Client: The target is the DNA polymerase III subunits gamma and tau protein from Roseivivax marinus, possibly a single domain of it. No binding measurements inform this conversation: structures and effects alike are computed predictions.
Target, numbered sequentially: MEFSVKEDVEGTQNEVFDALGDLEAIERAAMRRGVEISRTDPPGGPGEGSTWAVRFRYRGRMRDAEITLTEYAPPQRMACLAHSGGLDVRTVLDVVALSRTRTRIAADTVLMPRTLSARLLVQSLKLARSSITKRMKARSTEFARDLETRIRRAG
Starting nanobody, also numbered sequentially: QVQLQESGGGLVQAGDSLRLSCAASGRTSSINIMGWFRQAPGKEREFVAASANPNLLLDSVKGRFTISRNNAKNTVYLQMNSLKPEDTAVYYCVAVVLYIDDDIFLFDADFYWGQGTQVTVSS

In silico complex, binder last:
Amino acid sequence: MEFSVKEDVEGTQNEVFDALGDLEAIERAAMRRGVEISRTDPPGGPGEGSTWAVRFRYRGRMRDAEITLTEYAPPQRMACLAHSGGLDVRTVLDVVALSRTRTRIAADTVLMPRTLSARLLVQSLKLARSSITKRMKARSTEFARDLETRIRRAG
Amino acid sequence: QVQLQESGGGLVQAGDSLRLSCAASGRTSSINIMGWFRQAPGKEREFVAASANPNLLLDSVKGRFTISRNNAKNTVYLQMNSLKPEDTAVYYCVAVVLYIDDDIFLFDADFYWGQGTQVTVSS
């Protein structure tokens, strides 16, 4: 099952990529929502091979995930792979310069179920595809607006 | 909470047909998907069918089994034709309730299971 969103933002390719790759800001946002998160970096520091152990409570259940940054190619591309509860999720972020001051963020996500329960979950999500797509677009639009604001404040 | 009740199991000969039914009660308006799993003696529970768009079927039963759902009755049916001894199992109904979070793209599911109905196919 696949999802795609794209958003055009004011900012240079480098500014947008740097904002998207601000790992500490991402971690702080997660912690504000009560997520336990820790990162392990490869030799040489944060980048390709960085891995997060994530743990959080959702609807009364403890959930955990492992997320790996599988590709880190500034200023154009990042990819990650998440493992949780029998479901693998791959996300690719492409950062495309439209002009000197405008940039497109394209996010492509693939859900890859590994267990029978995860297959049943993915089938349930397919029945809700229209609602999920609307929610994803609304969230991505809000994220893009916040990102533009952060870039302007830094500039 | 969702409760599931299966019916329609039994002992049949190879080549016969059976129709399983599973009626849901309780908070049935929240059910996203219904389906069937089976468990043969000494084996893991395996997926058989789910009422979806399109319907999903285990490869080994395609062309022999058909799944349908009556949403007004909150009931799912498994029509099993051309039964074989290897179809012998306890058949379990499942209902899936999906939760999707607006703030983060998070989703969760509750899985509700029936007590099972025995299907035995003699050669």

Client: Take the N53->Y/A109->L mutant first. Where does it land relative to the reference, which for now is the starting nanobody?

Consultant: In the reference, N53 in CDR2 only grazes target L127, and A109 in CDR3 only grazes R61 and L121. The mutant is predicted to land far above it, so both mutations enter the reference. Y53 now makes a backbone H-bond to Q123, while L109 lies against L120 and L121. A plausible reason is that leucine offers these target leucines more greasy surface than alanine, but the two mutations aren't separated.

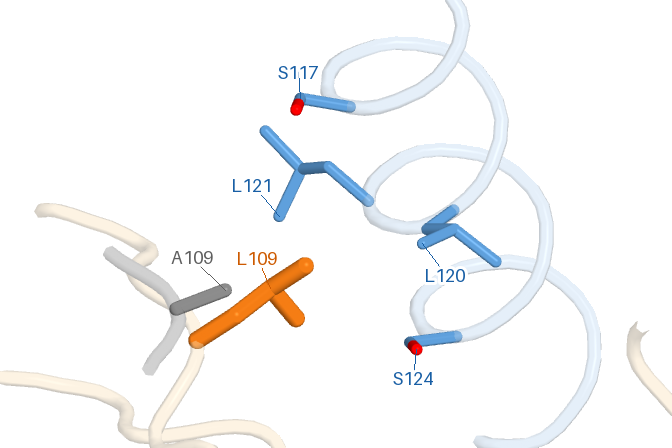
A109->L with target residues S117, L120, L121 and S124; the old side chain is gray, the new one orange and the target's residues blue. Throughout, dashed lines are the polar contacts of just the one model drawn; the text goes by what most predictions agree on, which may be fewer bonds.

Client: Should I prioritize N32->D when choosing which binders to make?

Consultant: N32, in CDR1, rests on target S124. No, deprioritize it: predicted binding falls, and the reference keeps N32. D32 still rests on S124, and D108 even gains a salt bridge with R61, so the contacts don't explain the drop. One inference is that the added negative charge finds no positive partner here.

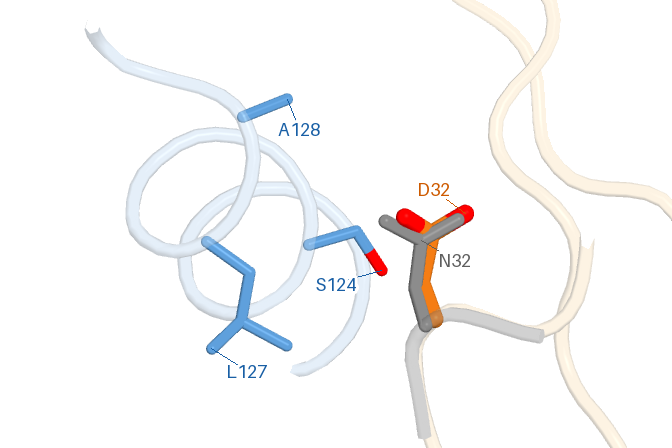
N32->D with target residues S124, L127 and A128.

Client: Determine whether the N32->T/L56->M mutant retains, exceeds or falls short of the binding of the reference.

Consultant: N32 sits against S124, and L56 in CDR2 makes only slight contact with R119 and L120. The mutant is predicted to exceed the reference, and both mutations are carried forward. T32 keeps its contact with S124 and adds an H-bond to it; M56 now lies firmly on R119 and L120. Methionine's longer, flexible side chain may reach them better, though the gain can't be assigned to either mutation.

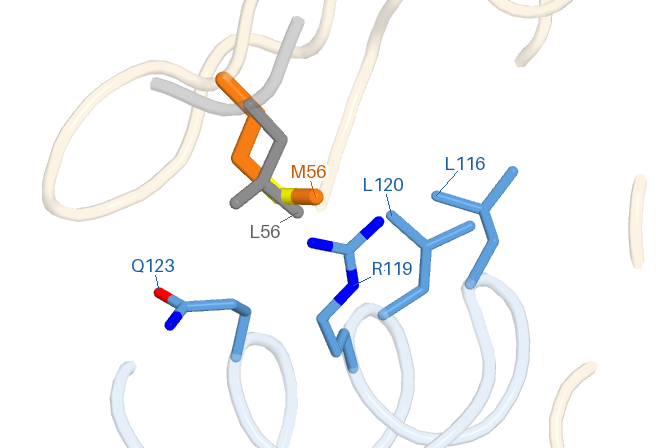
L56->M with target residues L116, R119, L120 and Q123.

Client: Does F107->K favour or disfavour binding to the target?

Consultant: F107, in CDR3, covers target L125 and I132. The mutation is predicted to disfavour binding strongly, so F107 stays. K107 loses both contacts and keeps only a backbone H-bond to Y58, while Y99 lets go of Y58 and R59. Probably a charged lysine is a poor substitute for an aromatic ring against greasy residues.

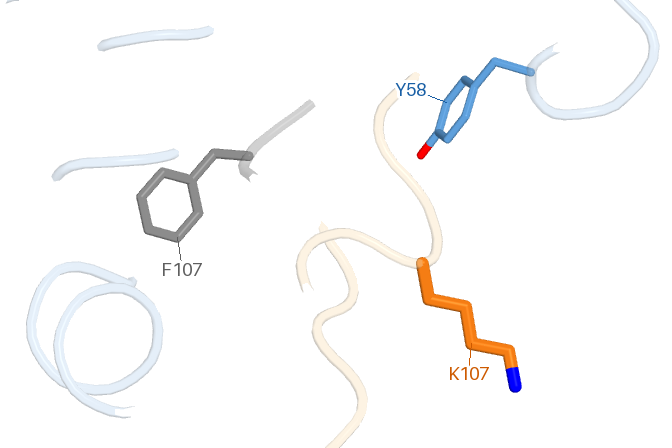
F107->K with target residue Y58, the old binder laid onto the new pose.

Client: Where does the I33->T mutant land relative to the reference?

Consultant: I33, in CDR1, nestles against L120 and Q123. The mutant is predicted to land below the reference, which keeps I33. T33 has no steady contact with the target. Threonine's hydroxyl likely makes it less at home beside L120 than a fully greasy side chain.

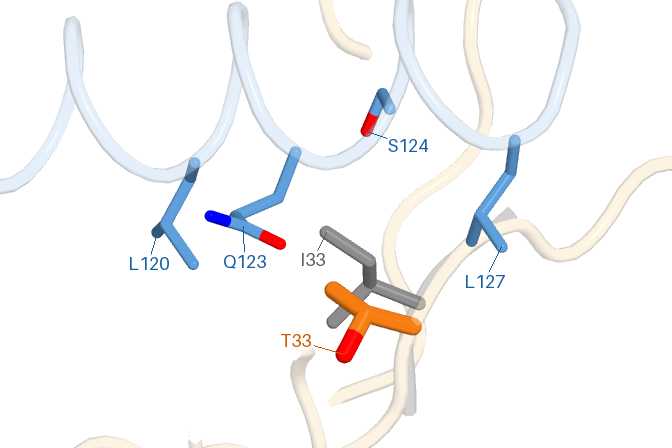
I33->T with target residues L120, Q123, S124 and L127.

Client: Should I prioritize L98->H/D110->P when choosing which binders to make?

Consultant: Both residues are in CDR3: L98 touches S124 and L125, and D110 forms a salt bridge with R59. No, deprioritize the pair: binding is predicted to fall sharply, and neither mutation is kept. The new side chains are placed too uncertainly to read their contacts. Losing a greasy residue and a negative charge could each hurt, but nothing here tells them apart.

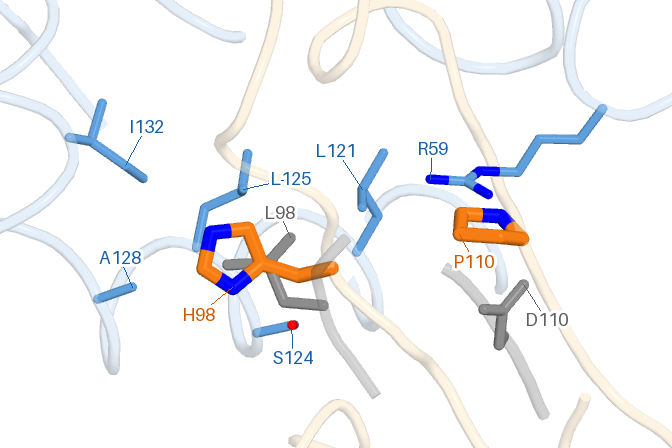
L98->H and D110->P with target residues R59, L121, S124, L125, A128 and I132.

Client: Determine whether the D101->L/L106->N mutant retains, exceeds or falls short of the binding of the reference.

Consultant: In CDR3, D101 touches and H-bonds Y58, and L106 also rests on Y58. The mutant is predicted to fall far short, so the reference is unchanged. L101 touches Y58 and R59 without the H-bond, and N106 still touches Y58. Nearby, D102 loses its salt bridge with R135. Removing a negative charge close to target arginines may contribute, but the pair hides each mutation's share.

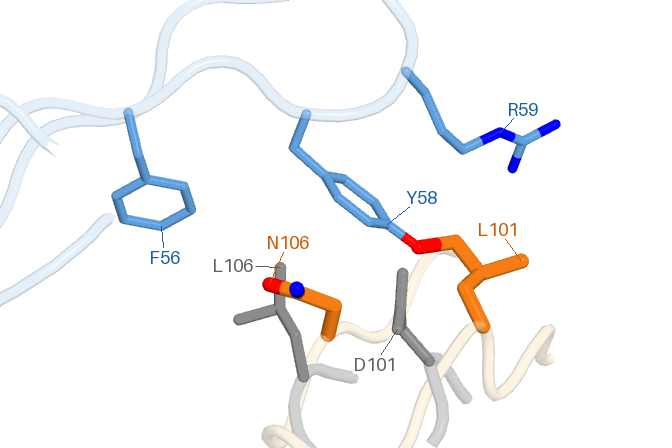
D101->L and L106->N with target residues F56, Y58 and R59.

Client: Does L98->F/D101->G favour or disfavour binding to the target?

Consultant: L98 rests on S124 and L125; D101 touches and H-bonds Y58. Together the mutations are predicted to disfavour binding, and neither is adopted. F98 keeps both contacts and adds L121, while G101 makes backbone H-bonds to Y58 and R135. These contacts look healthy, so they don't explain the loss; glycine's lack of a charged side chain is one possible factor.

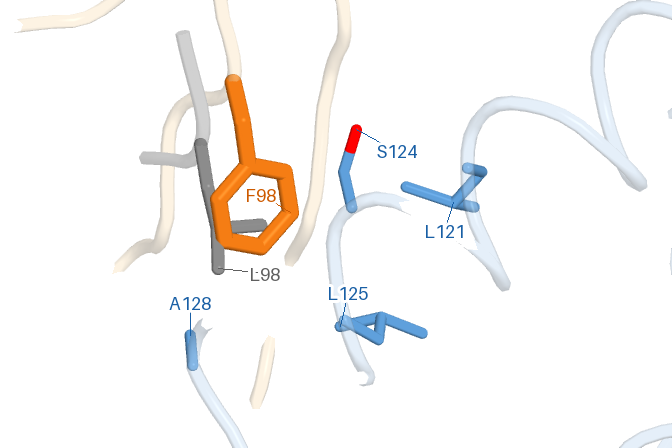
L98->F with target residues L121, S124, L125 and A128.

Client: Where does the I33->V mutant land relative to the reference?

Consultant: I33 touches L120 and Q123. The mutant is predicted to land on par, so I33 remains. V33 keeps Q123 but not L120. Valine is slightly smaller than isoleucine yet just as greasy, which probably explains why so little changes.

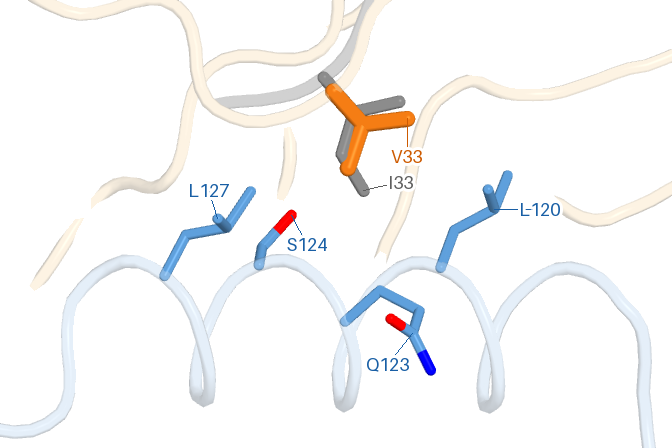
I33->V with target residues L120, Q123, S124 and L127.

Client: Should I prioritize I33->F/D101->T when choosing which binders to make?

Consultant: I33 lies on L120 and Q123, and D101 touches and H-bonds Y58. No, deprioritize it: binding is predicted to fall sharply, and the reference stands. F33 actually touches more of the target, adding S124 and L127, whereas T101 keeps Y58 but loses the H-bond. The wider contact at position 33 evidently doesn't compensate; the lost charge at 101 may matter, but neither mutation is isolated.

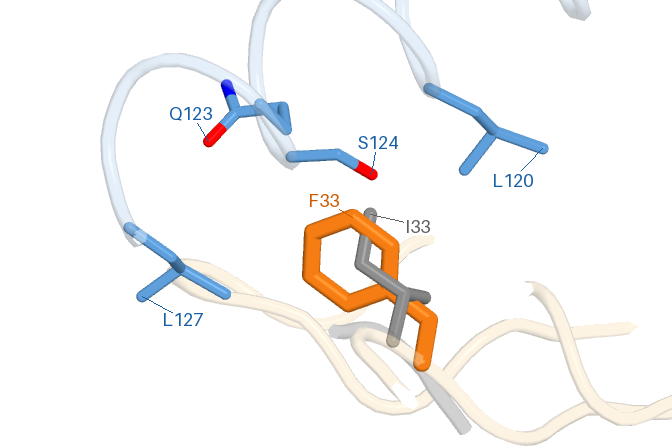
I33->F with target residues L120, Q123, S124 and L127.

Client: Determine whether the I33->H/F107->W mutant retains, exceeds or falls short of the binding of the reference.

Consultant: I33 touches L120 and Q123, while F107 covers L125 and I132. The mutant is predicted to fall short, so both original residues stay. H33 H-bonds Q123 and S124, and W107 keeps its contacts and adds F3. Elsewhere, F37 loses L116 and A52 loses Q123. Histidine's greater polarity may suit the spot less well than isoleucine, though tryptophan's bulk could also be involved.

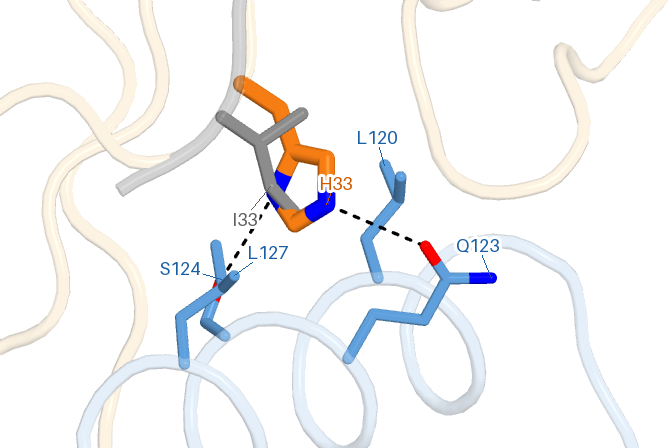
I33->H with target residues L120, Q123, S124 and L127.

Client: Does I33->N/F111->A favour or disfavour binding to the target?

Consultant: I33 sits on L120 and Q123, and F111 in CDR3 sits on L120. The pair is predicted to disfavour binding strongly, and the reference keeps both residues. The whole pose shifts: N33 H-bonds the backbone of L127 and touches A128, while A111 merely brushes S124. T32 loses S124, and F47 loses L116. Alanine is probably too small to replace phenylalanine's greasy surface, but asparagine's share is unknown.

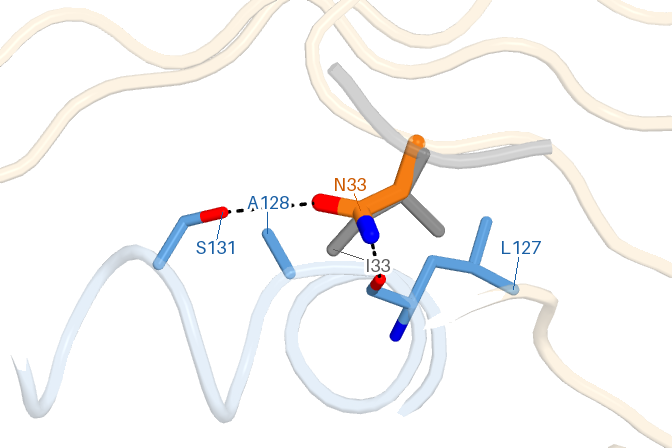
I33->N with target residues L127, A128 and S131, the old binder laid onto the new pose.

Client: Where does the P54->E mutant land relative to the reference?

Consultant: P54, in CDR2, just skims Q123. The mutant is predicted to land above the reference, and E54 is carried forward. E54 makes a backbone H-bond to Q123; alongside it, Y53 reaches K126 and L127, and M56 reaches Q123. Removing proline's rigid ring may let this loop settle more closely on the helix.

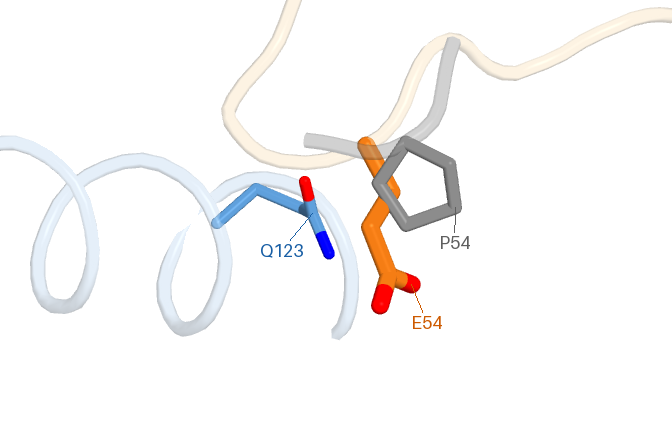
P54->E with target residue Q123.

Client: Should I prioritize D103->E when choosing which binders to make?

Consultant: D103, in CDR3, makes a backbone H-bond to R139. There is no particular reason to: predicted binding is essentially unchanged, and D103 stays. E103 keeps that H-bond, although F105 loses its contact with R139. The two acids carry the same charge and differ little in size, which likely accounts for the small effect.

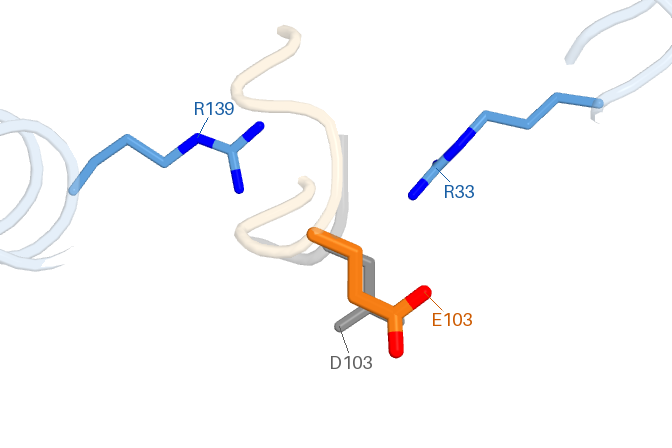
D103->E with target residues R33 and R139.

Client: Determine whether the E54->Q/D108->V mutant retains, exceeds or falls short of the binding of the reference.

Consultant: E54 makes its backbone H-bond to Q123, and D108 in CDR3 forms salt bridges with R59, R61 and R63. The mutant is predicted to fall short, so neither mutation is kept. Q54 preserves the backbone H-bond, but V108 only touches Y58 and R63. Uncharged valine can't pair with the arginines, a likely part of the loss, though E54->Q isn't tested alone.

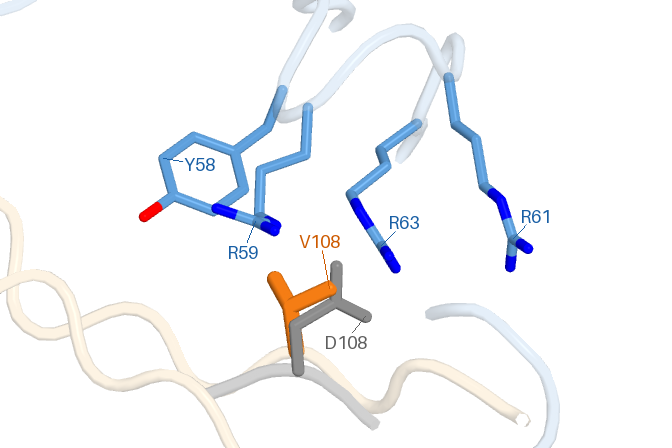
D108->V with target residues Y58, R59, R61 and R63.

Client: Does F105->L/F107->P favour or disfavour binding to the target?

Consultant: F105, in CDR3, lies on R135, M136 and R139, and F107 on L125 and I132. Together the mutations are predicted to favour binding, and both join the reference. L105 keeps all three contacts; P107 keeps L125 and swaps I132 for L121. I100 and L106 gain backbone H-bonds to R135 and Y58, while D101 loses its H-bond to Y58. Both new residues remain greasy, and proline's rigidity may steady the loop, but their shares are unresolved.

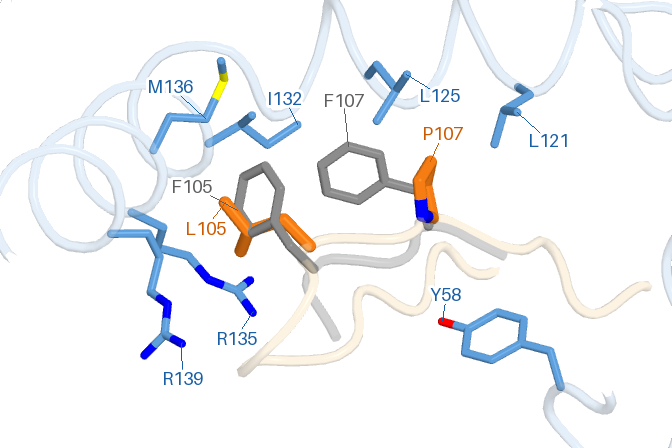
F105->L and F107->P with target residues Y58, L121, L125, I132, R135, M136 and R139.

Client: Where does the Y53->E/I104->E mutant land relative to the reference?

Consultant: Y53 makes a backbone H-bond to Q123 and lies over Q123, K126 and L127; I104 in CDR3 only brushes R33 and Y58. The mutant is predicted to land below the reference, which keeps both residues. E53 retains only K126, while E104 gains a salt bridge with R33. That new charge pair doesn't offset the overall loss, perhaps because glutamate lacks tyrosine's broad aromatic surface.

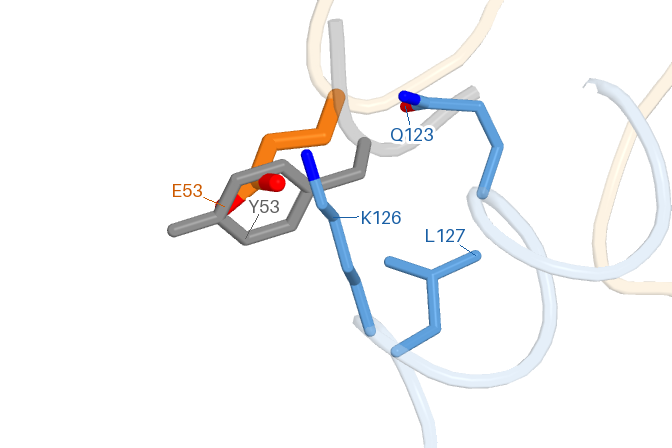
Y53->E with target residues Q123, K126 and L127.

Client: Which design is the overall best?

Consultant: The last reference, combining N32->T, N53->Y, P54->E, L56->M, F105->L, F107->P and A109->L. It is predicted to bind far better than the starting nanobody.
Best design: QVQLQESGGGLVQAGDSLRLSCAASGRTSSITIMGWFRQAPGKEREFVAASAYENMLLDSVKGRFTISRNNAKNTVYLQMNSLKPEDTAVYYCVAVVLYIDDDILLPDLDFYWGQGTQVTVSS

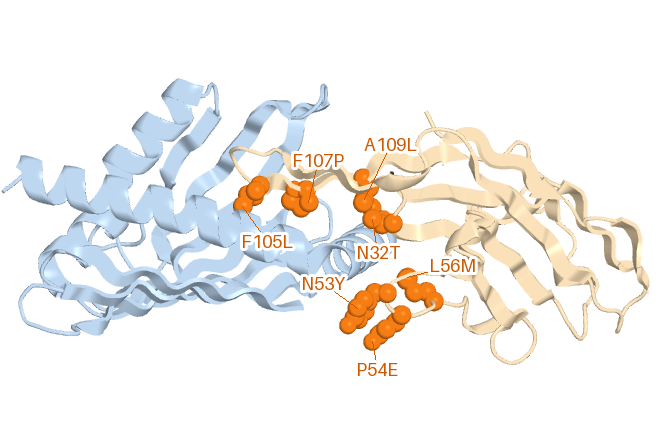
The whole final complex, target pale blue and binder pale orange, with the side chains that differ from the start as orange spheres.

Client: So what does this target want from a binder?

Consultant: The predictions favor a greasy surface against the helix running from L116 to M136, framed by acids facing the arginines. At position 33, they favor isoleucine or valine; threonine alone weakens predicted binding, and the phenylalanine, histidine and asparagine mutants all fall, though each carries a second mutation. Leucine at 98 and 109 and phenylalanine at 111 supply more greasy contact, with the evidence coming only from paired mutations. Position 107 tolerates proline alongside F105->L, but lysine there is strongly disfavoured.

In CDR2, the favored set is tyrosine at 53, glutamate at 54 and methionine at 56; only P54->E is supported on its own. At 32, threonine appears in a better pair, while aspartate alone does worse.

For the arginines, keep aspartate at 101, 102, 108 and 110. Every mutant that replaces 101, 108 or 110 is predicted to be weaker, always with another mutation present, and D102 holds R135 but is never varied. At 103, aspartate and glutamate are about equal. Avoid placing polar or charged side chains against the helix's greasy face, and avoid stripping acids from the arginine side. Don't judge by contact count alone: several mutants gain contacts and are still predicted to bind less well.